Biochemist: The target is an acyl-CoA thioesterase from Halieaceae.

Target sequence: MPAFETTIKPRFYETDGLGHISNTVIPAWFEIGRTEFLQSLAGGPGARRRVWLTASIQIDYVAETFYGSDVSVRVTDVKVGNTSLTLFGELWQDGKLTARGSSVLVHMAGEGGGKAPVPDDIREAIAAQFA

Starting binder sequence: HRSRPLRGRLRIKHERNPDGSPRFDVVIGLVMDEPPSDEFVAREKRFMRRYLEREYGAAARNGDVHIDVEYRLAADLQ

Folding the sequences together gives this model.
């Protein structure tokens, strides 16, 4: 059971013209899931004030994703470092896994600042959600 | 020929050049039943650059962006 899930309705313009979702759309869908997940962790004012730099993204495309059915974007695990989070995610459609991904997000001390420790409230929220 | 990928992977790394300017290294790995056309490869790179600009803003728009598209034929795999 995923710790976080959101639903995306594919658009036909996101296809190759034949109903297959283009692989270049998939990173954007994972990004939607990350953004909503991080917002869900804040629980109140201040979520949008934290700056996360996406240092890396890795995606494995394991099956095709199609227009015509909703897609579940899931965050399945989070590893918490000193200044970073590693988020693990999946895409599911019609009961089938279509993509698996991970991303490393670095907490920044503001627009021009260096790395900063992951805030304690974020650490606690992640621990509560993935316990 | 047909350029629809069967499977694949994507890696994006956001790094810094020695002078501190932003650098992006992207590898798009595809498993295909036929070699991709030049047009398909160019389109993949164009869409990836658009994604990077949305995700990273000015850093990607003005930064050092390297996108490599690699493919393997399904017939060459077991």
């Amino acid at each position: 059971m995923p710790a976080f899930e959101t639903t995306i309705k594919p658009r036909f313009y996101e296809t190759d013209g034949l109903g297959h979702i283009s692989n270049t759309v998939i990173p954007a869908w994972f990004e939607i899931g990350r953004t909503e997940f991080l917002q869900s962790l804040a629980g109140g004012p201040g979520a949008r004030r934290r700056v996360w730099l996406t240092a890396s993204i890795q995606i494995d495309y394991v099956a095709e994703t199609f227009y015509g059915s909703d897609v579940s974007v899931r965050v399945t695990d989070v590893k918490v470092g000193n200044t970073s989070l590693t988020l693990f995610g999946e895409l599911w459609q019609d009961g089938k896994l279509t993509a698996r991904g991970s991303s490393v997000l670095v907490h920044m001390a503001g627009e021009g600042g260096g790395k900063a420790p992951v805030p304690d409230d974020i650490r606690e929220a992640i621990a509560a959600q993935f316990a | 020929h047909r350029s629809r990928p069967l499977r694949g992977r994507l890696r994006i790394k956001h790094e810094r050049n020695p002078d501190g300017s932003p650098r992006f290294d992207v590898v798009i790995g595809l498993v295909m039943d036929e070699p991709p056309s030049d047009e398909f490869v160019a389109r993949e790179k164009r869409f990836m650059r658009r994604y990077l600009e949305r995700e990273y803003g000015a850093a990607a728009r003005n930064g050092d962006v390297h996108i490599d598209v690699e493919y393997r034929l399904a017939a060459d795999l077991q």

Structural biologist: All the structures and binding outcomes here come from computation rather than measurement.

Biochemist: What does the first trial give, with the binder's arginine 4 to leucine and tyrosine 56 to arginine?

Structural biologist: It ranks worse than the starting sequence. In a binder loop, Arg4 gives up a hydrogen bond to target His20 and a salt bridge to Glu64, while leucine lies against target Val62 and Leu97. On the helix, Arg56 keeps the tyrosine's contacts with target Thr54, but binder Tyr51 leaves target Ile57. Either mutation could be responsible.

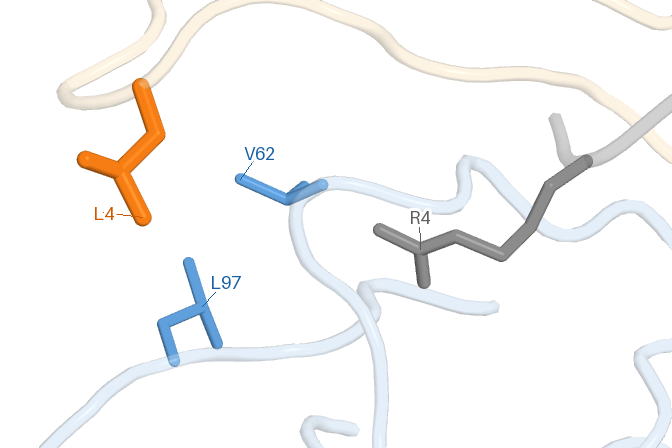
Arginine 4 to leucine near target Val62 and Leu97, with the old binder overlaid on the new pose, the old side chain gray, the new one orange and target residues blue. The close-ups each come from a single predicted structure, whose polar contacts are dashed; some don't hold up in repeat predictions, and the text doesn't count them.

Biochemist: What about arginine 7 to lysine, arginine 11 to alanine and glutamate 55 to aspartate?

Structural biologist: That comes out behind in the prediction. Positions 7 and 11, on the binder's first strand, only graze the target before and after. The shorter Asp55 loses a salt bridge to target Arg34 and a hydrogen bond to Thr54, yet stays near the negative Glu31, so it probably keeps the repulsion without the compensation.

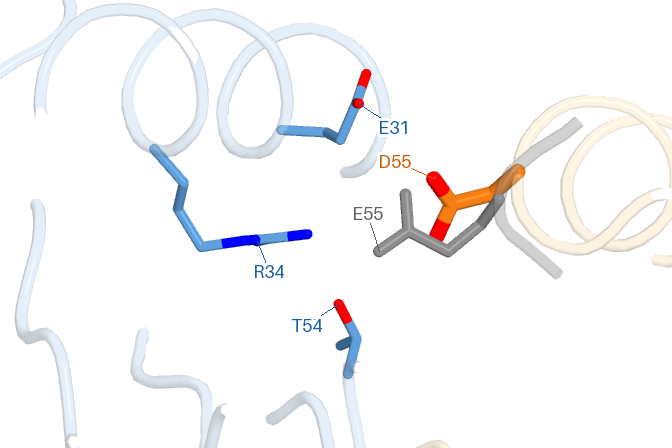
Glutamate 55 to aspartate, with target Glu31, Arg34 and Thr54.

Biochemist: And arginine 7 to leucine, glutamate 55 to leucine and tyrosine 56 to histidine?

Structural biologist: This is a poorer predicted binder. Leu7 gains contact with target Val62, but Leu55 cannot make glutamate's polar interactions, and His56 touches target Thr54 without hydrogen bonding to its backbone. Removing the like charge beside target Glu31 is not enough in this combination.

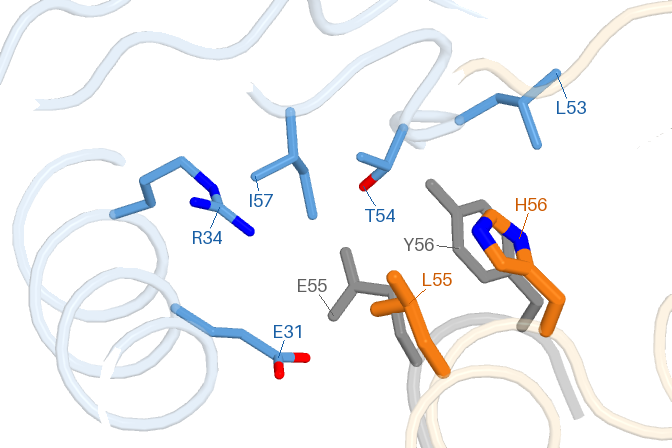
Glutamate 55 to leucine and tyrosine 56 to histidine, with target Glu31, Arg34, Leu53, Thr54 and Ile57.

Biochemist: Next come isoleucine 12 to threonine, histidine 14 to alanine and glutamate 55 to lysine.

Structural biologist: Together they rank far worse. The binder's strand keeps its backbone hydrogen bonds, but position 12 stops packing against target Ile57, and position 14 against Leu53 and Ala55. Lys55 forms a salt bridge with target Glu31, though it sits near the positive Arg34. I infer that strand pairing needs side-chain packing to support it.

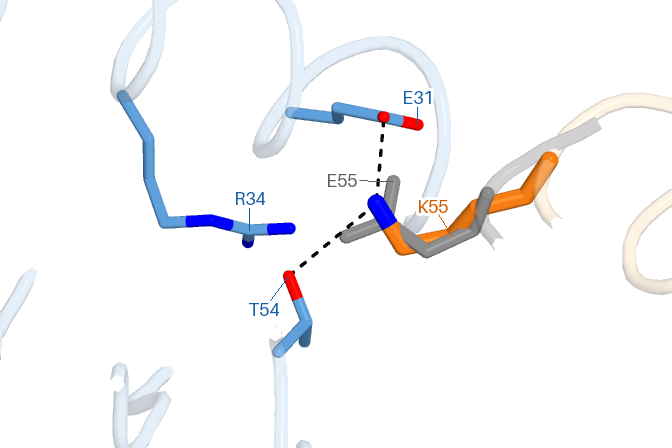
Glutamate 55 to lysine, with target Glu31, Arg34 and Thr54.

Biochemist: How does arginine 4 to leucine fare with lysine 13 to tyrosine?

Structural biologist: It comes out ahead in the prediction and becomes the parent sequence. Lys13 only brushed target Ala55, whereas the tyrosine ring rests against Ser56, and aromatic residues generally suit strands. Leu4 has no lasting contact, but binder Leu6 now meets target Asp60, and binder Arg7 pairs its backbone with target Tyr61. Tyr13 is a plausible contributor, though it is not isolated.

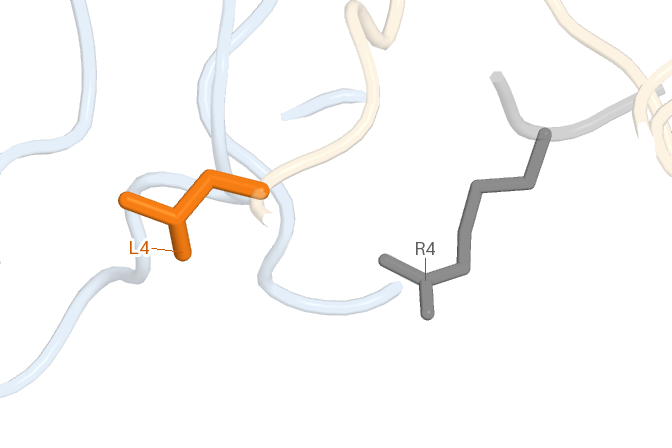
Arginine 4 to leucine, with the old binder overlaid on the new pose and no target residue close enough to draw.

Biochemist: From there, what follows from arginine 2 to proline, glutamate 55 to histidine and tyrosine 56 to phenylalanine?

Structural biologist: A better predicted binder, and all three carry forward. In the parent sequence, Glu55 offers only a like charge near target Glu31. Histidine hydrogen bonds to that glutamate and touches Ala28, which may explain the gain. Phe56 stays against target Thr54 without the hydroxyl's hydrogen bond, and binder His14 now bonds to that residue's backbone. Position 2 makes no stable contact either way.

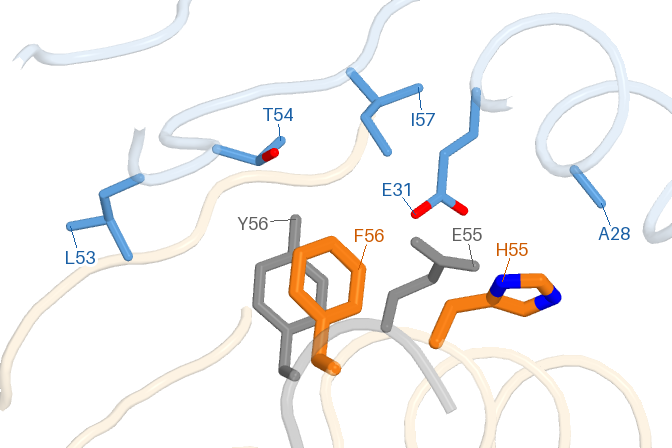
Glutamate 55 to histidine and tyrosine 56 to phenylalanine, with target Ala28, Glu31, Leu53, Thr54 and Ile57.

Biochemist: Then arginine 9 to lysine, leucine 10 to phenylalanine and phenylalanine 56 to glutamate?

Structural biologist: That ranks far worse, and the binder shifts. Leu10 fits among target Pro27, Ile59 and Tyr61, pairing its backbone with Ile59. Phe10 pairs with Ile57 instead, so the strand slips out of register, with Lys9 still marginal. Glu56 also loses the ring's contact with target Thr54.

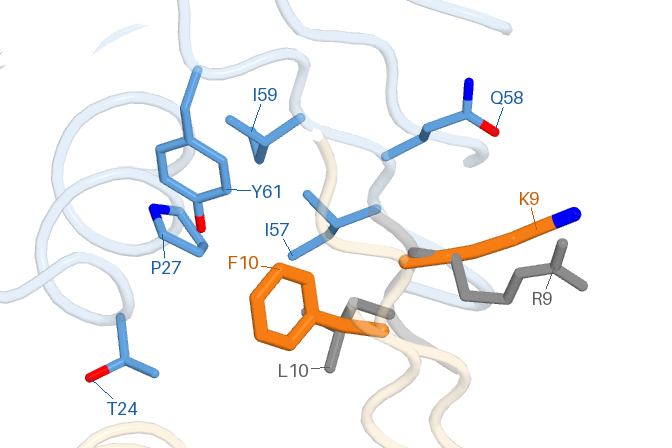
Leucine 10 to phenylalanine and arginine 9 to lysine, with target Thr24, Pro27, Ile57, Gln58, Ile59 and Tyr61, and the old binder overlaid on the new pose.

Biochemist: Suppose leucine 10 to phenylalanine comes with leucine 6 to alanine and arginine 7 to lysine.

Structural biologist: It falls far behind in the prediction. Phe10 keeps leucine's partners, Lys7 largely reproduces arginine's, and Ala6 loses contact with target Asp60. The ring may be too bulky, but the contacts do not explain so large a drop.

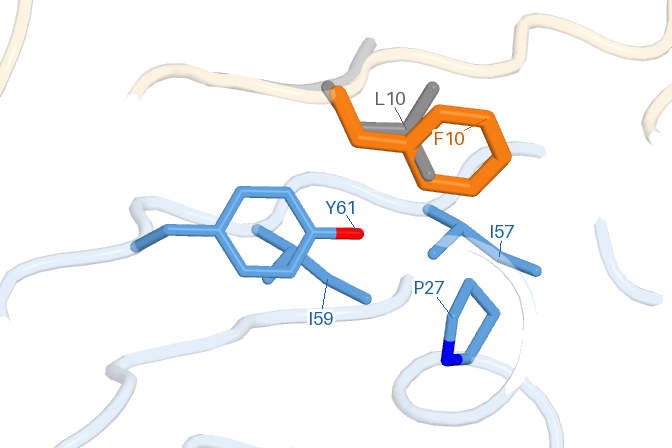
Leucine 10 to phenylalanine, with target Pro27, Ile57, Ile59 and Tyr61.

Biochemist: What about glycine 8 to valine with tyrosine 13 to lysine?

Structural biologist: The pair ranks worse. Val8 keeps the strand's backbone bond to target Tyr61 and adds side-chain contact, but Lys13 hardly reaches target Ser56. Binder Leu6 and Arg7 also lose contacts, although Arg9 gains a salt bridge to target Asp60. The result is consistent with a useful ring at position 13.

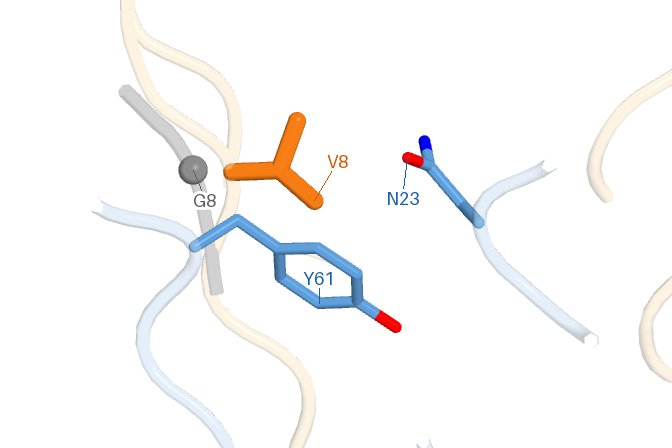
Glycine 8 to valine, with target Asn23 and Tyr61.

Biochemist: And glycine 8 to valine with phenylalanine 40 to leucine?

Structural biologist: That is a far poorer predicted binder. Val8 again meets target Tyr61, while binder Leu6 loses target Asp60 and binder Arg7 loses its backbone bond to Tyr61. Position 40, on the helix, has no consistent target contact with either side chain. It might affect the binder's own fold, but the size of the drop is unexplained.

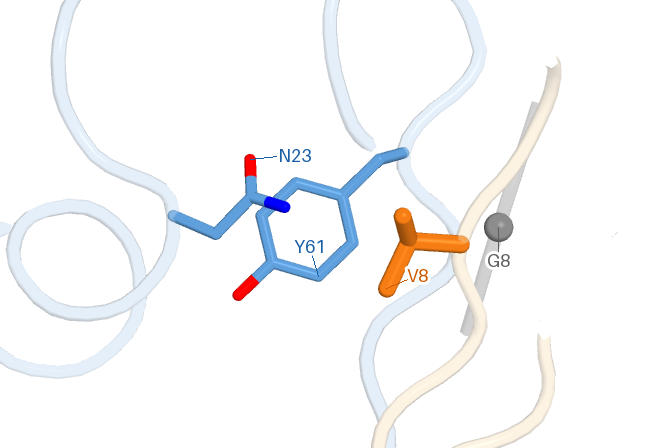
Glycine 8 to valine, beside target Asn23 and Tyr61.

Biochemist: How do leucine 10 to tyrosine, arginine 11 to asparagine and histidine 55 to phenylalanine do?

Structural biologist: They rank far worse, with a shifted pose. Tyr10 loses the backbone pairing with target Ile59. Arg11 now bonds to that same backbone and forms a salt bridge with target Asp60, and the short, neutral asparagine does neither. Phe55 touches target Glu31 but cannot hydrogen bond to it. Any of these losses could matter.

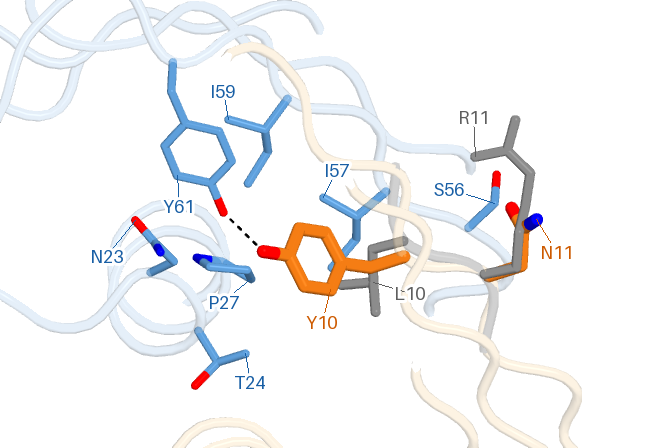
Leucine 10 to tyrosine and arginine 11 to asparagine, with target Asn23, Thr24, Pro27, Ser56, Ile57, Ile59 and Tyr61, and the old binder overlaid on the new pose.

Biochemist: What happens with proline 5 to arginine, arginine 9 to tyrosine and leucine 10 to threonine?

Structural biologist: The prediction is about level, so the parent sequence stays. Positions 5 and 9 remain peripheral. Thr10 gives up packing against target Pro27 and Ile59, but keeps the backbone pairing and hydrogen bonds to Tyr61, which may compensate. Binder Phe47 also settles against target Thr24.

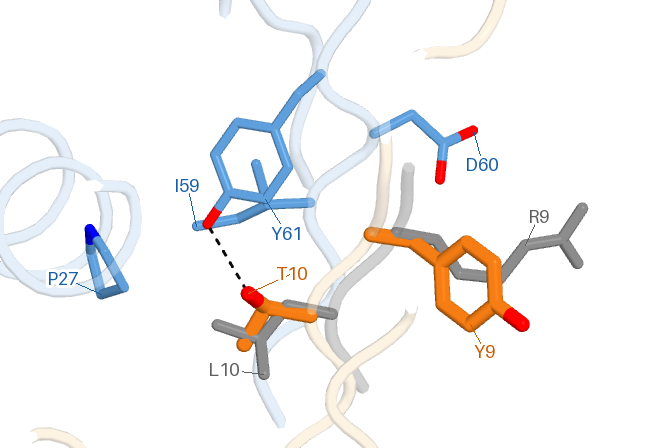
Leucine 10 to threonine and arginine 9 to tyrosine, with target Pro27, Ile59, Asp60 and Tyr61.

Biochemist: Now take glycine 8 to valine, phenylalanine 40 to leucine and phenylalanine 47 to aspartate.

Structural biologist: This ranks better and becomes the parent sequence. Val8 lies against target Tyr61, and Leu40 remains off the interface. Asp47 contacts target Thr24, which phenylalanine only skimmed, and binder Glu44 gains a hydrogen bond to target Asn23. The other two mutations ranked far worse without Asp47, so it makes the difference in this background. Perhaps a smaller side chain lets the helix seat better.

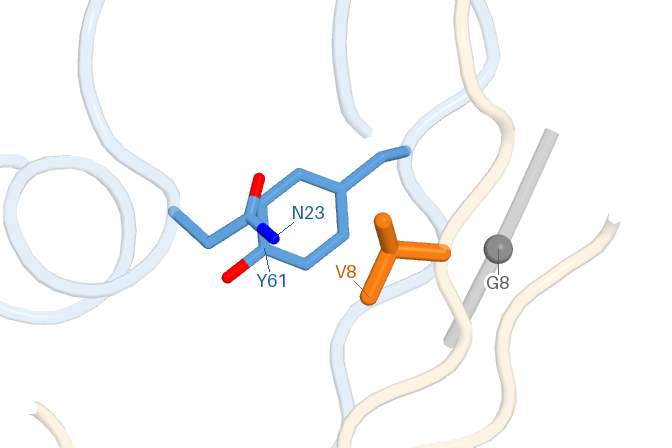
Glycine 8 to valine, shown with target Asn23 and Tyr61.

Biochemist: What about arginine 7 to proline, leucine 10 to methionine and glutamate 44 to glutamine?

Structural biologist: They come out behind in the prediction. Gln44 preserves the hydrogen bond to target Asn23. Pro7 gains contact with target Asn23 and Tyr61, and Met10 trades Pro27 for Tyr61, while binder Val8 loses its packing there. The new side chains may be displacing the valine.

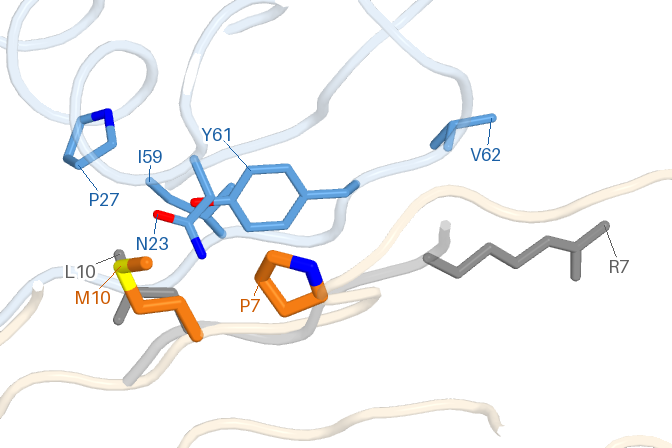
Leucine 10 to methionine and arginine 7 to proline, with target Asn23, Pro27, Ile59, Tyr61 and Val62.

Biochemist: And leucine 10 to methionine with aspartate 47 to alanine?

Structural biologist: That ranks about the same, and neither is kept. The flexible Met10 retains leucine's partners and also reaches target Asn23 and Tyr61. Ala47 scarcely meets target Thr24, and binder His55 loses packing against target Glu31. Gains and losses may cancel, but the charge at 47 does not look essential.

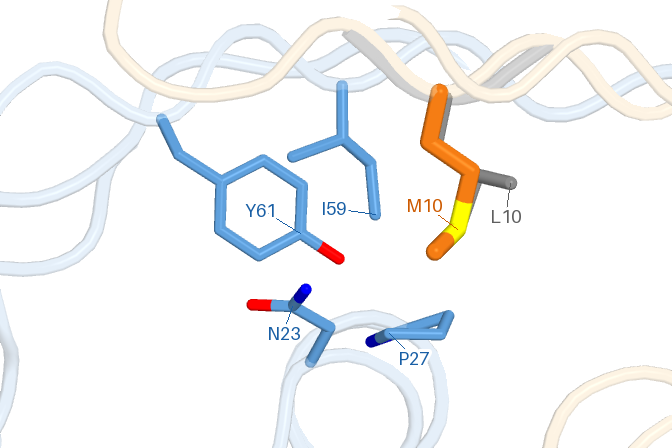
Leucine 10 to methionine, with target Asn23, Pro27, Ile59 and Tyr61.

Biochemist: How about proline 5 to arginine, histidine 55 to glutamine and histidine 66 to glutamate?

Structural biologist: The result is a poorer predicted binder. Positions 5 and 66 have no stable target contacts before or after. Gln55 still touches target Glu31 but lacks histidine's hydrogen bond, a plausible cost. Binder Val8 also loses packing against target Tyr61.

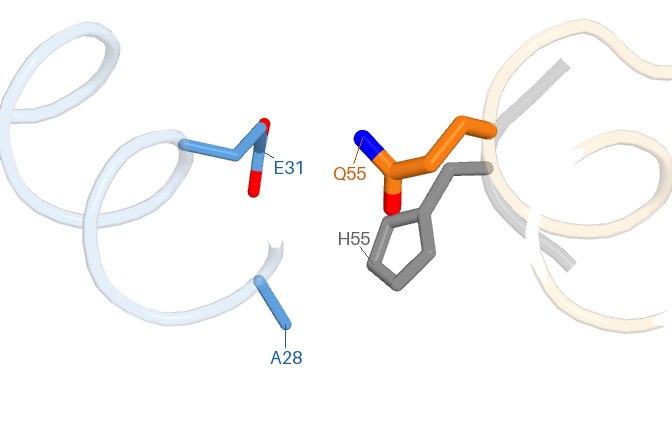
Histidine 55 to glutamine, with target Ala28 and Glu31.

Biochemist: What of proline 5 to histidine, tyrosine 13 to threonine and tyrosine 51 to asparagine?

Structural biologist: They rank far worse, and the binder cannot be placed reliably, so the new contacts are unknown. In the parent sequence, Pro5 is off the interface, Tyr13 covers target Ser56, and Tyr51 spans Thr24, Pro27 and Ala28 on the target's helix. Replacing both rings with small polar groups probably removes important packing.

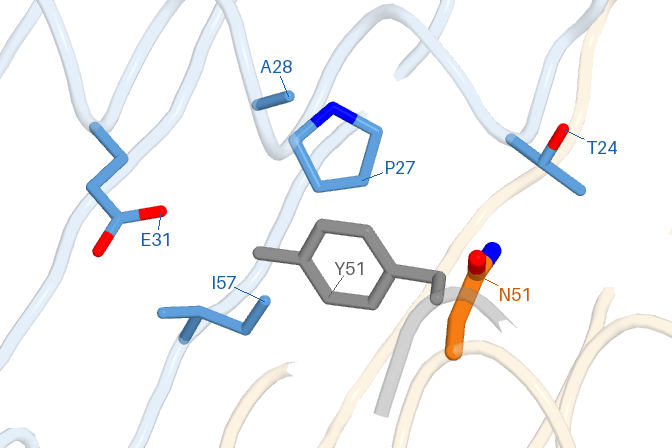
Tyrosine 51 to asparagine, with target Thr24, Pro27, Ala28, Glu31 and Ile57.

Biochemist: And leucine 10 to methionine, arginine 11 to lysine and leucine 30 to valine?

Structural biologist: That lands far behind in the prediction. Lys11 keeps the charge but loses arginine's hydrogen bonds to target Gln58 and Ile59 and its salt bridge to Asp60, which binder Arg9 picks up. Met10 moves from target Pro27 and Ile59 toward Tyr61. Val30, on the second strand, loses a faint contact with target Asn23, and binder Glu44 loses its bond there. Arginine's branched tip may matter, though other losses accompany it.

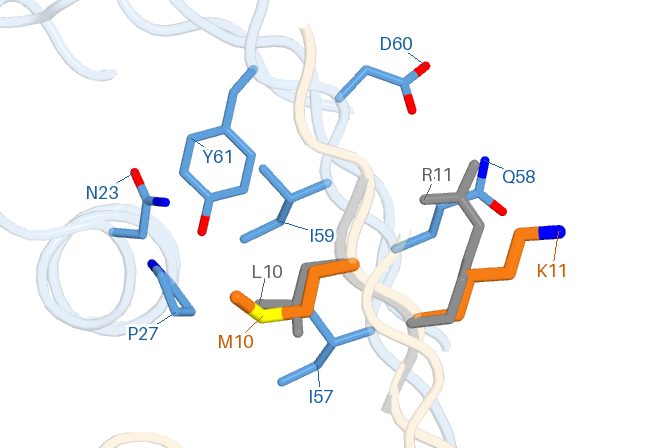
Leucine 10 to methionine and arginine 11 to lysine, with target Asn23, Pro27, Ile57, Gln58, Ile59, Asp60 and Tyr61.

Biochemist: Which design is best overall?

Structural biologist: The parent sequence from trial 13, which ranks far better than the start and has a confidently predicted interface. It carries Pro2, Leu4, Val8, Tyr13, Leu40, Asp47, His55 and Phe56.

Final binder sequence: HPSLPLRVRLRIYHERNPDGSPRFDVVIGLVMDEPPSDELVAREKRDMRRYLERHFGAAARNGDVHIDVEYRLAADLQ

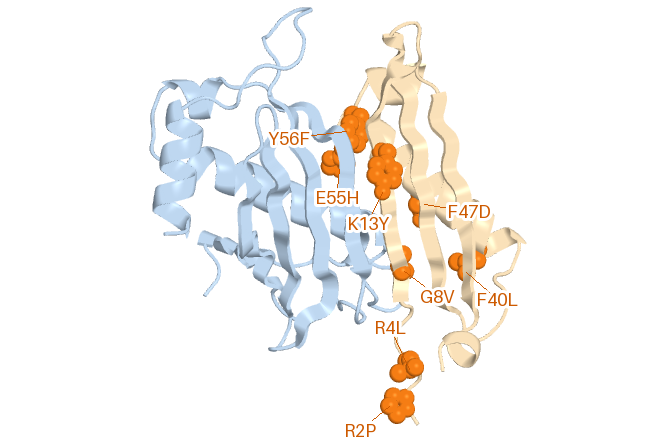
The whole final complex, with the target pale blue, the binder pale orange and side chains that differ from the start as orange spheres.

Biochemist: So what does this target want from a binder?

Structural biologist: The predictions favor a strand whose positions 8, 10, 12 and 14 pair with the backbone of target Tyr61, Ile59, Ile57 and Ala55. Its side chains should add packing, as Val8, Leu10, Ile12, Tyr13 and His14 do, with Arg11 reaching target Gln58 and Asp60. Position 10 suits a medium side chain, with threonine or methionine tolerated in some combinations.

On the binder's helix, they favor Glu44 bonding to target Asn23, a small residue at 47 alongside Met48 near Thr24, and Tyr51 across the target's helix. His55 supplies a hydrogen bond to target Glu31, and a ring at 56 covers Thr54.

Most of this evidence comes from combined mutations, but the predictions argue against aromatics at 10, an uncompensated negative charge at 55, and smaller replacements for Ile12, His14, Tyr13, Tyr51 or, in the final arrangement, Arg11.